# Shaping a minibinder against an Acinetobacter thioredoxin family protein

The target is a thioredoxin family protein from an unclassified Acinetobacter.

Target sequence: MKNMIDYTEDNAHDFEWFDGFAIIRFYADWCQPCVQHTHTFTCFVTQMSQDYPELKFGQVNIDHSPIVTLRHKVFGLPAILVFYQGQIIHRIAGLKSAHELRVIVYKILTNYLSQ

Starting binder sequence: MSKLRVTTPDGEEIEVSLKELFEIIKEGFEEGYNVVLIKLPKDATAEIEYDDDDEEFEIEFEPDGPIVQKENIKFKVMIRPIGDDTYLLAIRLN

This is the structural model for those sequences.
Amino acid sequence: MKNMIDYTEDNAHDFEWFDGFAIIRFYADWCQPCVQHTHTFTCFVTQMSQDYPELKFGQVNIDHSPIVTLRHKVFGLPAILVFYQGQIIHRIAGLKSAHELRVIVYKILTNYLSQ
Amino acid sequence: MSKLRVTTPDGEEIEVSLKELFEIIKEGFEEGYNVVLIKLPKDATAEIEYDDDDEEFEIEFEPDGPIVQKENIKFKVMIRPIGDDTYLLAIRLN
Repeated sequence: MKNMIDYTEDNAHDFEWFDGFAIIRFYADWCQPCVQHTHTFTCFVTQMSQDYPELKFGQVNIDHSPIVTLRHKVFGLPAILVFYQGQIIHRIAGLKSAHELRVIVYKILTNYLSQ
Repeated sequence: MSKLRVTTPDGEEIEVSLKELFEIIKEGFEEGYNVVLIKLPKDATAEIEYDDDDEEFEIEFEPDGPIVQKENIKFKVMIRPIGDDTYLLAIRLN
């Protein structure tokens, strides 16, 4: 039961127009740190989905979807972008553990939900 | 003089020196990225050459470019096509 979507140029609007939180990983197959981080991101998604089933999770392969990548100003990899109501509210650079990702995202969620 | 005309993600065309390009790369690595991405226009004729005397890069329009070293940083420069008419210069920390 994994809620992670592979986004391309054809379906990127599903997260870009989503009226909630979307957490989108940007990667490339030739980016070894990205490849090594796949398991960590998957664990993070599984854990967050249990507590927050309304969150949208996905990933973009920058070689397959360069226009989406550039539209969101992804200047480096690995990158995880947090969207709220279609707006980028946070960018996570580099390698983070699943625990670190949960802490970062939990703080973002509680900040926006308390408003 | 080796200058590169690049298009930023906002669509703004600027000319950058090799010094400015290297500073962009360094800033990306300092932020924690392992790969820095720079958008190049379709007709880029930039000669980023790795010259041993001047530490310049040569851009190769290939998926797998040379490994270079500057200021004790080892990295690989790669060109990736995007869409039909644009390229990404991908700089991977090695």

All structures and changes in binding described here are computational predictions, not measurements.

## Trial 1: D to E at position 10, L to E at 37, A to L at 90

Together, these swaps are predicted to impair binding severely. In the starting design, which serves as the first incumbent, loop residue D10 forms a salt bridge with target K73, and A90 rests against target W30. Binder L37, in strand 3, shares a backbone hydrogen bond with target F75 and touches both F75 and L77. Glutamate probably suits that nonpolar patch poorly, although the variant cannot be placed reliably on the target.

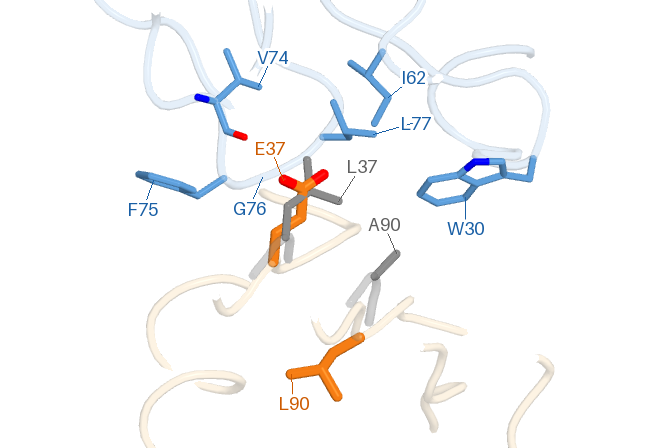
L to E at 37 and A to L at 90 near target W30, F75 and L77, with old side chains gray, new ones orange and target residues blue. Here and below, any dashes link polar atoms that lie close in one sampled model; the text counts only contacts that most of the models share.

## Trial 2: E to N at position 31, I to T at 82, A to L at 90

This combination gives a large predicted loss. In the incumbent, helix residue E31 grazes target A93, while I82 in strand 7 meets target P66. Threonine offers less nonpolar surface, and leucine at 90 may crowd target W30. With no dependable model of the new complex, both explanations are tentative.

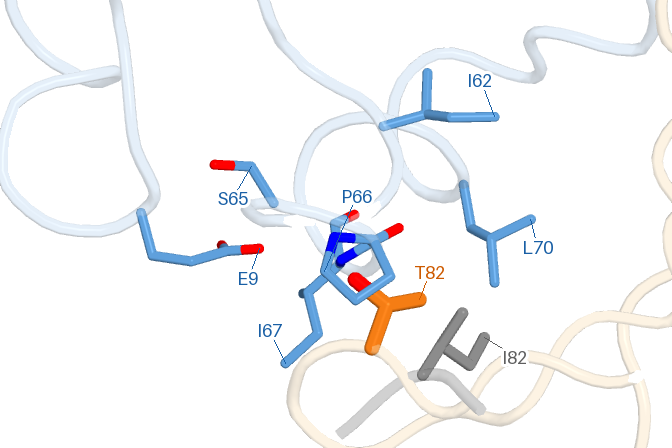
I to T at 82, overlaid on the earlier pose near target I62 and P66.

## Trial 3: E to G at position 31, N to Y at 34

The variant is expected to be a far weaker binder. Binder N34, in strand 3, lies against target P33 and P78 and makes a backbone hydrogen bond with L77. A tyrosine ring may be too bulky there, and glycine may loosen the binder's helix, but the new binding geometry is uncertain.

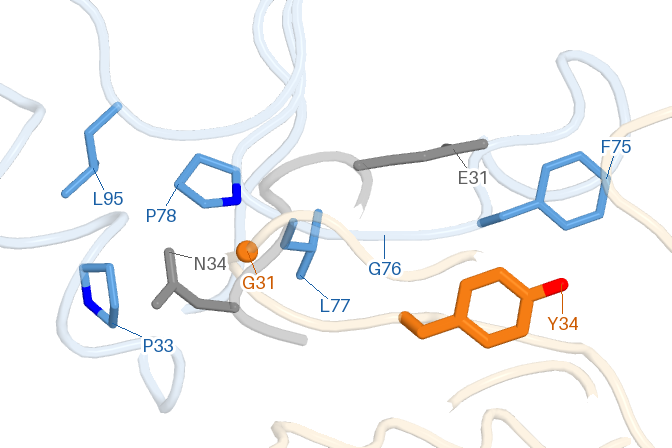
N to Y at 34 and E to G at 31, overlaid on the earlier pose near target P33, L77 and P78.

## Trial 4: L to A at position 37, R to Y at 80

These swaps are expected to reduce affinity sharply, and no convincing complex emerges. Alanine has little of leucine's reach toward target F75 and L77, so, like glutamate, it may leave that patch poorly covered. Binder R80, in strand 7, lies against target W30, and its replacement could also contribute.

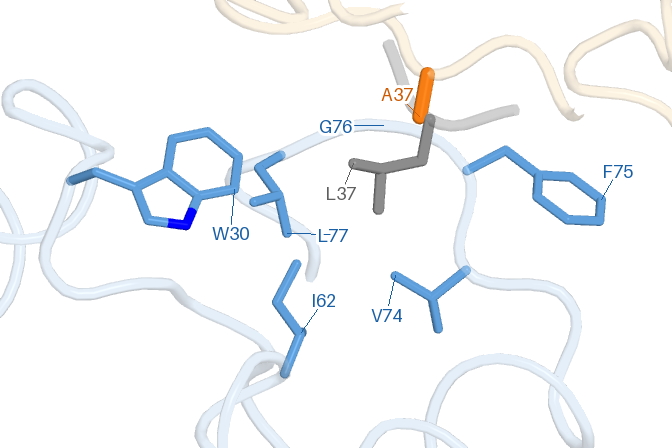
L to A at 37, beside target F75 and L77.

## Trial 5: G to A at position 32, R to V at 80

A large predicted loss follows. The binder's loop residue G32 skims target A93 and G94, where even an added methyl group could strain the backbone or crowd the approach. Valine lacks the long, flat-tipped side chain that arginine can lay against target W30. The variant's placement is too doubtful to test either idea.

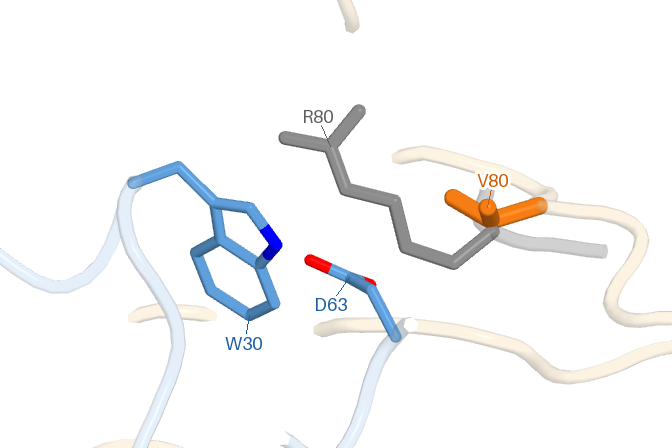
R to V at 80, overlaid on the earlier pose near target W30 and D63.

## Trial 6: R to D at position 80, A to Y at 90

The pair is expected to hurt binding. Both binder positions touch target W30 in the incumbent. Aspartate brings a negative charge near target D63, and tyrosine needs much more room than alanine. Repulsion and crowding are both plausible, though the new contacts remain unresolved.

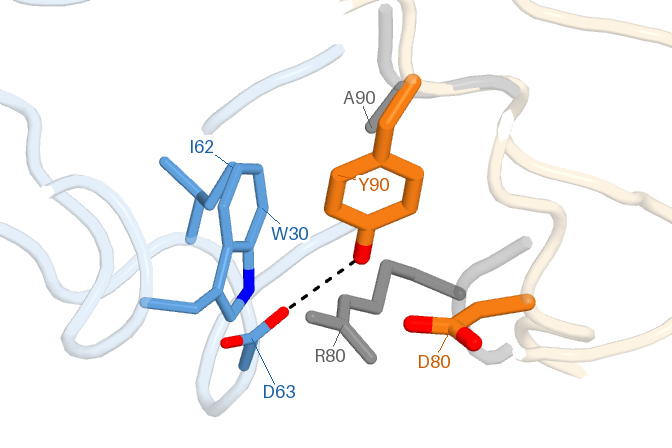
A to Y at 90 and R to D at 80, near target W30, I62 and D63.

## Trial 7: V to T at position 35, R to L at 80

These changes are predicted to impair binding, leaving no trustworthy bound arrangement. Binder V35, in strand 3, touches target W30 while its backbone pairs with target L77. Threonine keeps the branched shape but brings a hydroxyl into nonpolar surroundings, which may be costly. Its effect cannot be separated from the loss of arginine.

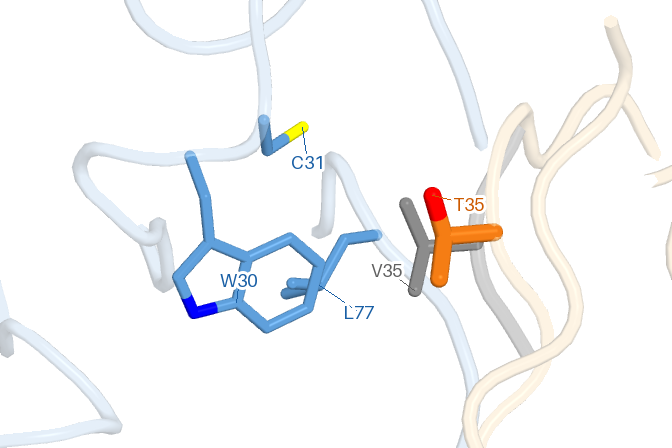
V to T at 35, beside target W30, C31 and L77.

## Trial 8: Y to K at position 33, I to W at 82, G to F at 83

The result is expected to be a much weaker binder. The binder's loop residue Y33 spreads across target G76, L77, P78, A79 and A93, while I82 and, faintly, G83 touch target P66. The swaps put charge at the first site and large rings at the second. Either could disrupt the fit, and the variant has no reliable pose to distinguish them.

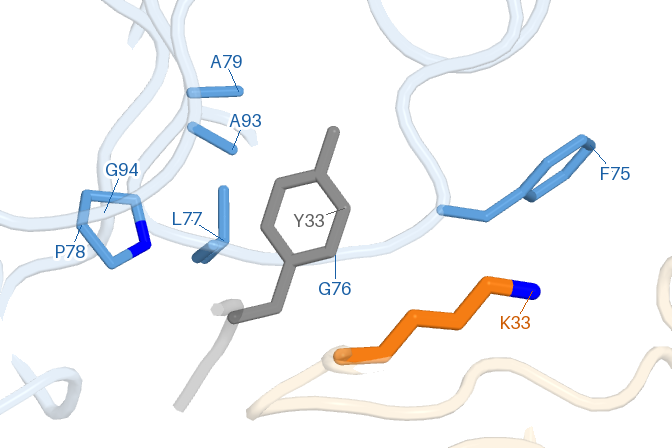
Y to K at 33, near target G76, L77, P78 and A93.

## Trial 9: Y to D at position 33, R to M at 80, L to G at 88

Here the predicted loss is large, and the binding mode is unclear. Aspartate at 33 may pay a price for shedding water against an uncharged surface. Methionine removes the positive charge beside target W30. Binder L88 only brushes target L70, but glycine in its place could destabilize strand 8.

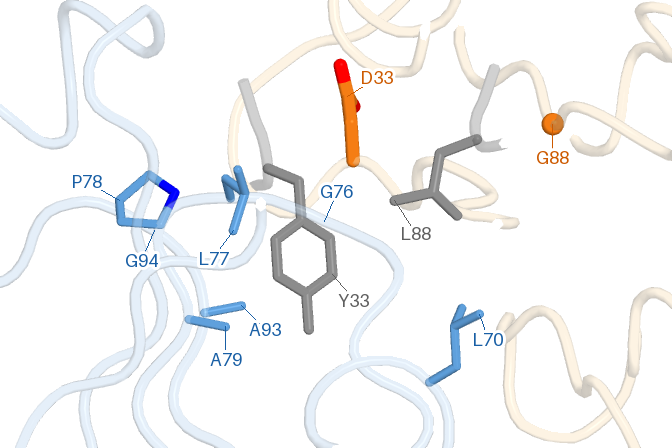
Y to D at 33 and L to G at 88, with target L70, G76 and P78.

## Trial 10: Y to M at position 33, I to M at 82, G to K at 83

This set is expected to reduce affinity greatly. Flexible methionines replace the ring beside target P78 and the branched side chain on target P66, while lysine may restrict the binder's loop at 83. No credible new contacts are available to identify the cause. The starting design remains the incumbent.

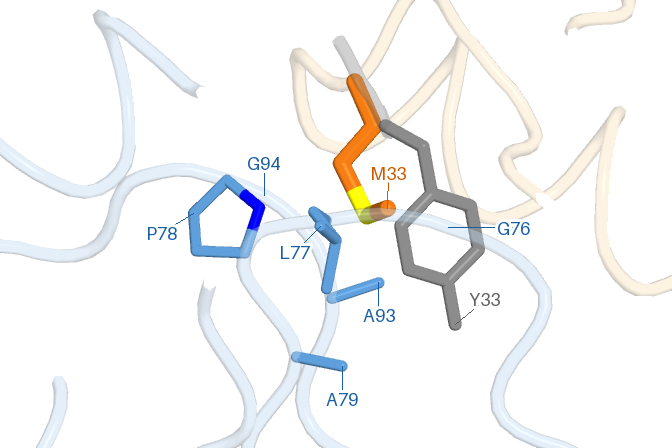
Y to M at 33, near target G76, P78 and A93.

## Trial 11: D to N at position 85, L to V at 89

These swaps are expected to enhance affinity greatly, and both are carried into a new incumbent. Neither original residue, both in binder strand 8, holds a steady target contact. Now V89 rests on target W30, and N85 lightly touches target L70. Binder Y87 also gains target F75, while binder I82 leaves target P66 and binder A90 leaves target W30.

Valine favors strand conformations and asparagine removes a charge, so the pair may help this part of the sheet settle differently against the target. Neither swap alone can be credited.

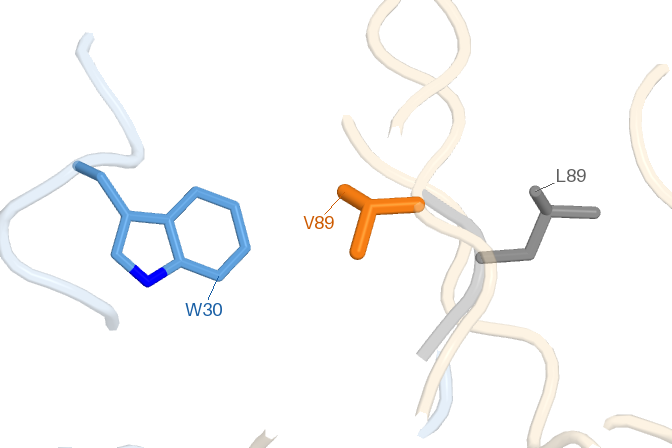
L to V at 89 beside target W30, with the old binder overlaid on the new pose.

## Trial 12: N to D at position 34, V to T at 35, R to K at 80

Against the new incumbent, this trio is predicted to impair binding severely. Both backbone bonds to target L77 survive, but D34 loses its packing against target P78, and T35 against target C31 and L77. Binder K80 trades target W30 for a salt bridge with D63.

The binder shifts, gaining contacts with target K73 and F75 elsewhere, while its Y33, I82 and Y87 lose target A79, I62 and F75, respectively. The new interactions apparently cannot replace the original nonpolar fit.

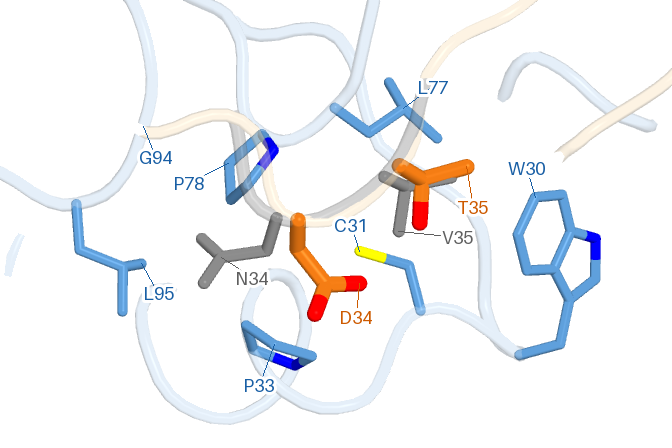
V to T at 35 and N to D at 34, near target W30, C31, P33 and P78.

## Trial 13: V to I at position 35, R to K at 80

The two swaps are expected to hurt binding badly. Binder I35 retains target W30, C31 and the backbone bond to L77, but no longer nestles against L77. Lysine again leaves target W30, this time hydrogen bonding to the backbone of D63.

Binder L37 and M78 gain contacts, yet Y33, I82 and Y87 suffer the same losses as in trial 12. Lysine is common to both trials, suggesting that positive charge alone may not substitute for arginine.

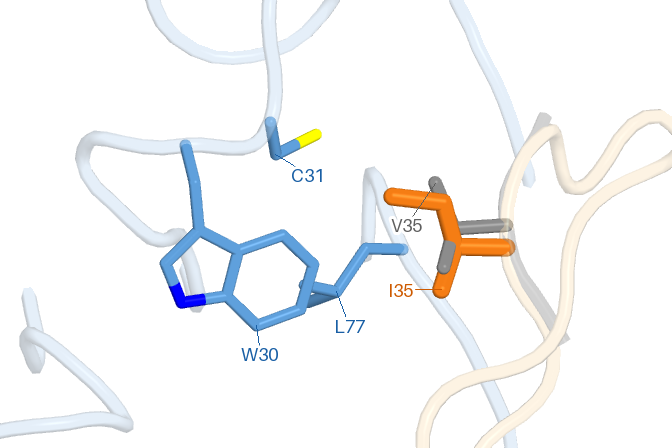
V to I at 35, beside target W30, C31 and L77.

## Trial 14: I to L at position 14, N to D at 85, V to Q at 89

This variant is expected to be a weaker binder. The contacts do not explain why: binder position 14, in strand 2, still has no steady partner, 85 still grazes target L70, and 89 still meets target W30. A polar glutamine on the ring, or the restored charge at 85, could be responsible.

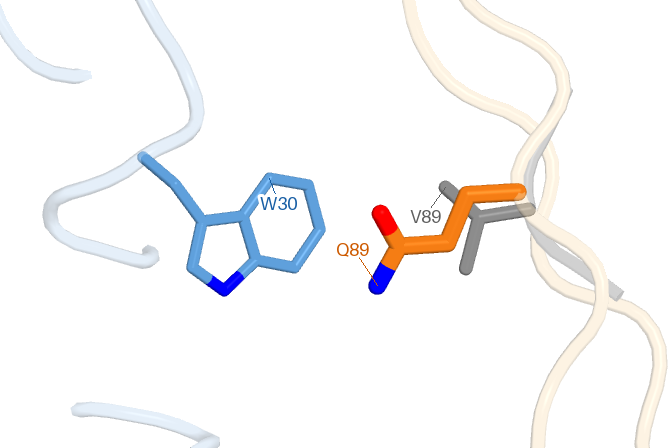
V to Q at 89, beside target W30.

## Trial 15: Y to S at position 33, K to P at 42, I to T at 91

The combination is predicted to improve binding and becomes the incumbent. Binder S33 keeps only target G76 from tyrosine's broad footprint, while neighboring N34 gains target L95. Binder positions 42, in a loop, and 91, in strand 8, make no lasting target contact before or after.

A small residue at 33 may let the loop settle in a way that lysine, aspartate and methionine do not, though each came with other swaps. Changes within the binder's fold could matter as much. In this setting, the ring appears dispensable.

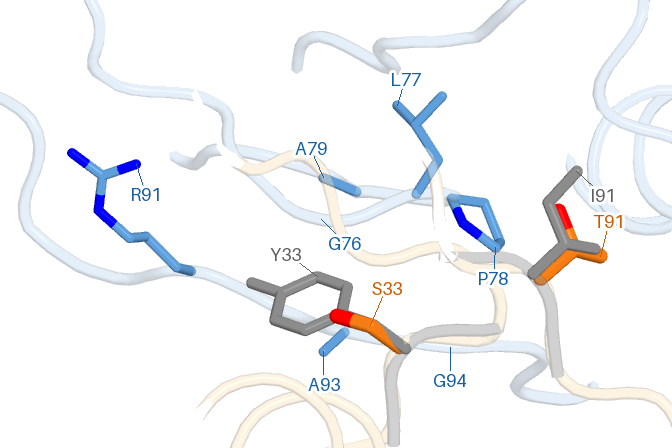
Y to S at 33 and I to T at 91, with target G76, P78 and A93.

## Trial 16: K to E at position 39, P to A at 81

These swaps bring a predicted loss, so the incumbent stays. Binder K39, in strand 3, leans on target L70, probably through its hydrocarbon stem, whereas the shorter glutamate scarcely reaches it. Position 81 has no steady target contact in either form, but losing proline may alter strand 7. An added contact between binder P9 and target F75 does not appear to compensate.

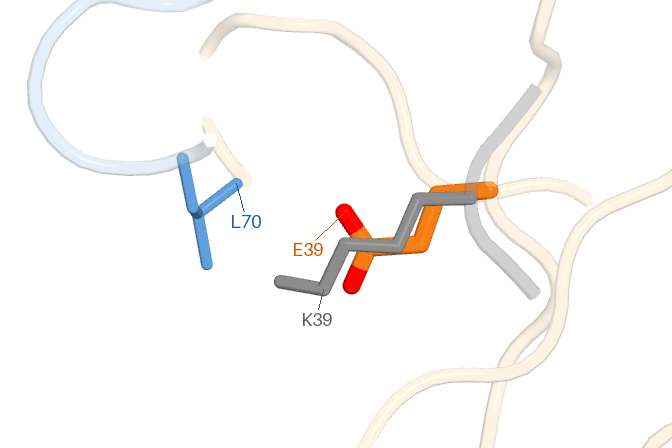
K to E at 39, beside target L70.

## What this target wants from a binder

The best design comes from trial 15 and is expected to be a far stronger binder than the start. It carries Y to S at position 33, K to P at 42, D to N at 85, L to V at 89 and I to T at 91.

Final binder sequence: MSKLRVTTPDGEEIEVSLKELFEIIKEGFEEGSNVVLIKLPPDATAEIEYDDDDEEFEIEFEPDGPIVQKENIKFKVMIRPIGDNTYLVATRLN

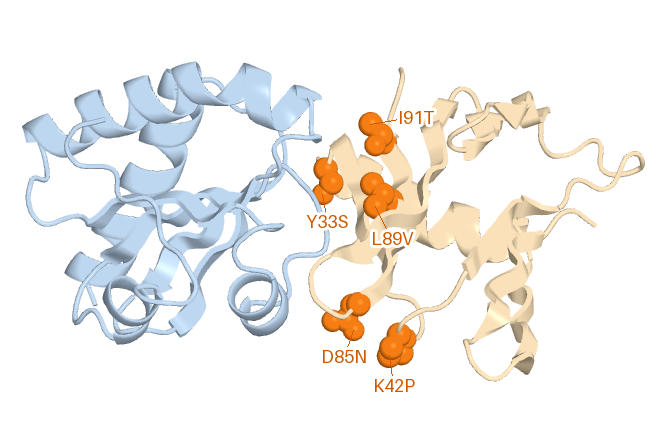
The final complex, with the target pale blue, the binder pale orange and side chains that differ from the start as orange spheres.

The predictions favor a binder strand that pairs with a target loop. In the confidently modelled final interface, backbone hydrogen bonds join binder N34 and V35 to target L77, binder L37 to target F75, and binder G32 to target G94.

Around that pairing, they favor closely fitted side chains: asparagine at 34 against target P33, P78 and L95, valine at 35 against W30 and C31, and leucine at 37 against F75 and L77. Arginine at 80 and valine at 89 also cover target W30. Binder Y87 adds an aromatic contact with target F75, binder I82 a branched one with target I62, and binder K39 a long reach to target L70. Small or neutral polar residues suit 33 and 85.

The predictions disfavor combinations that put charge or bulk at 34, enlarge or polarize 35, shorten or charge 37, make 39 acidic, or replace arginine at 80. Because every trial changes several residues, these individual preferences remain inferences.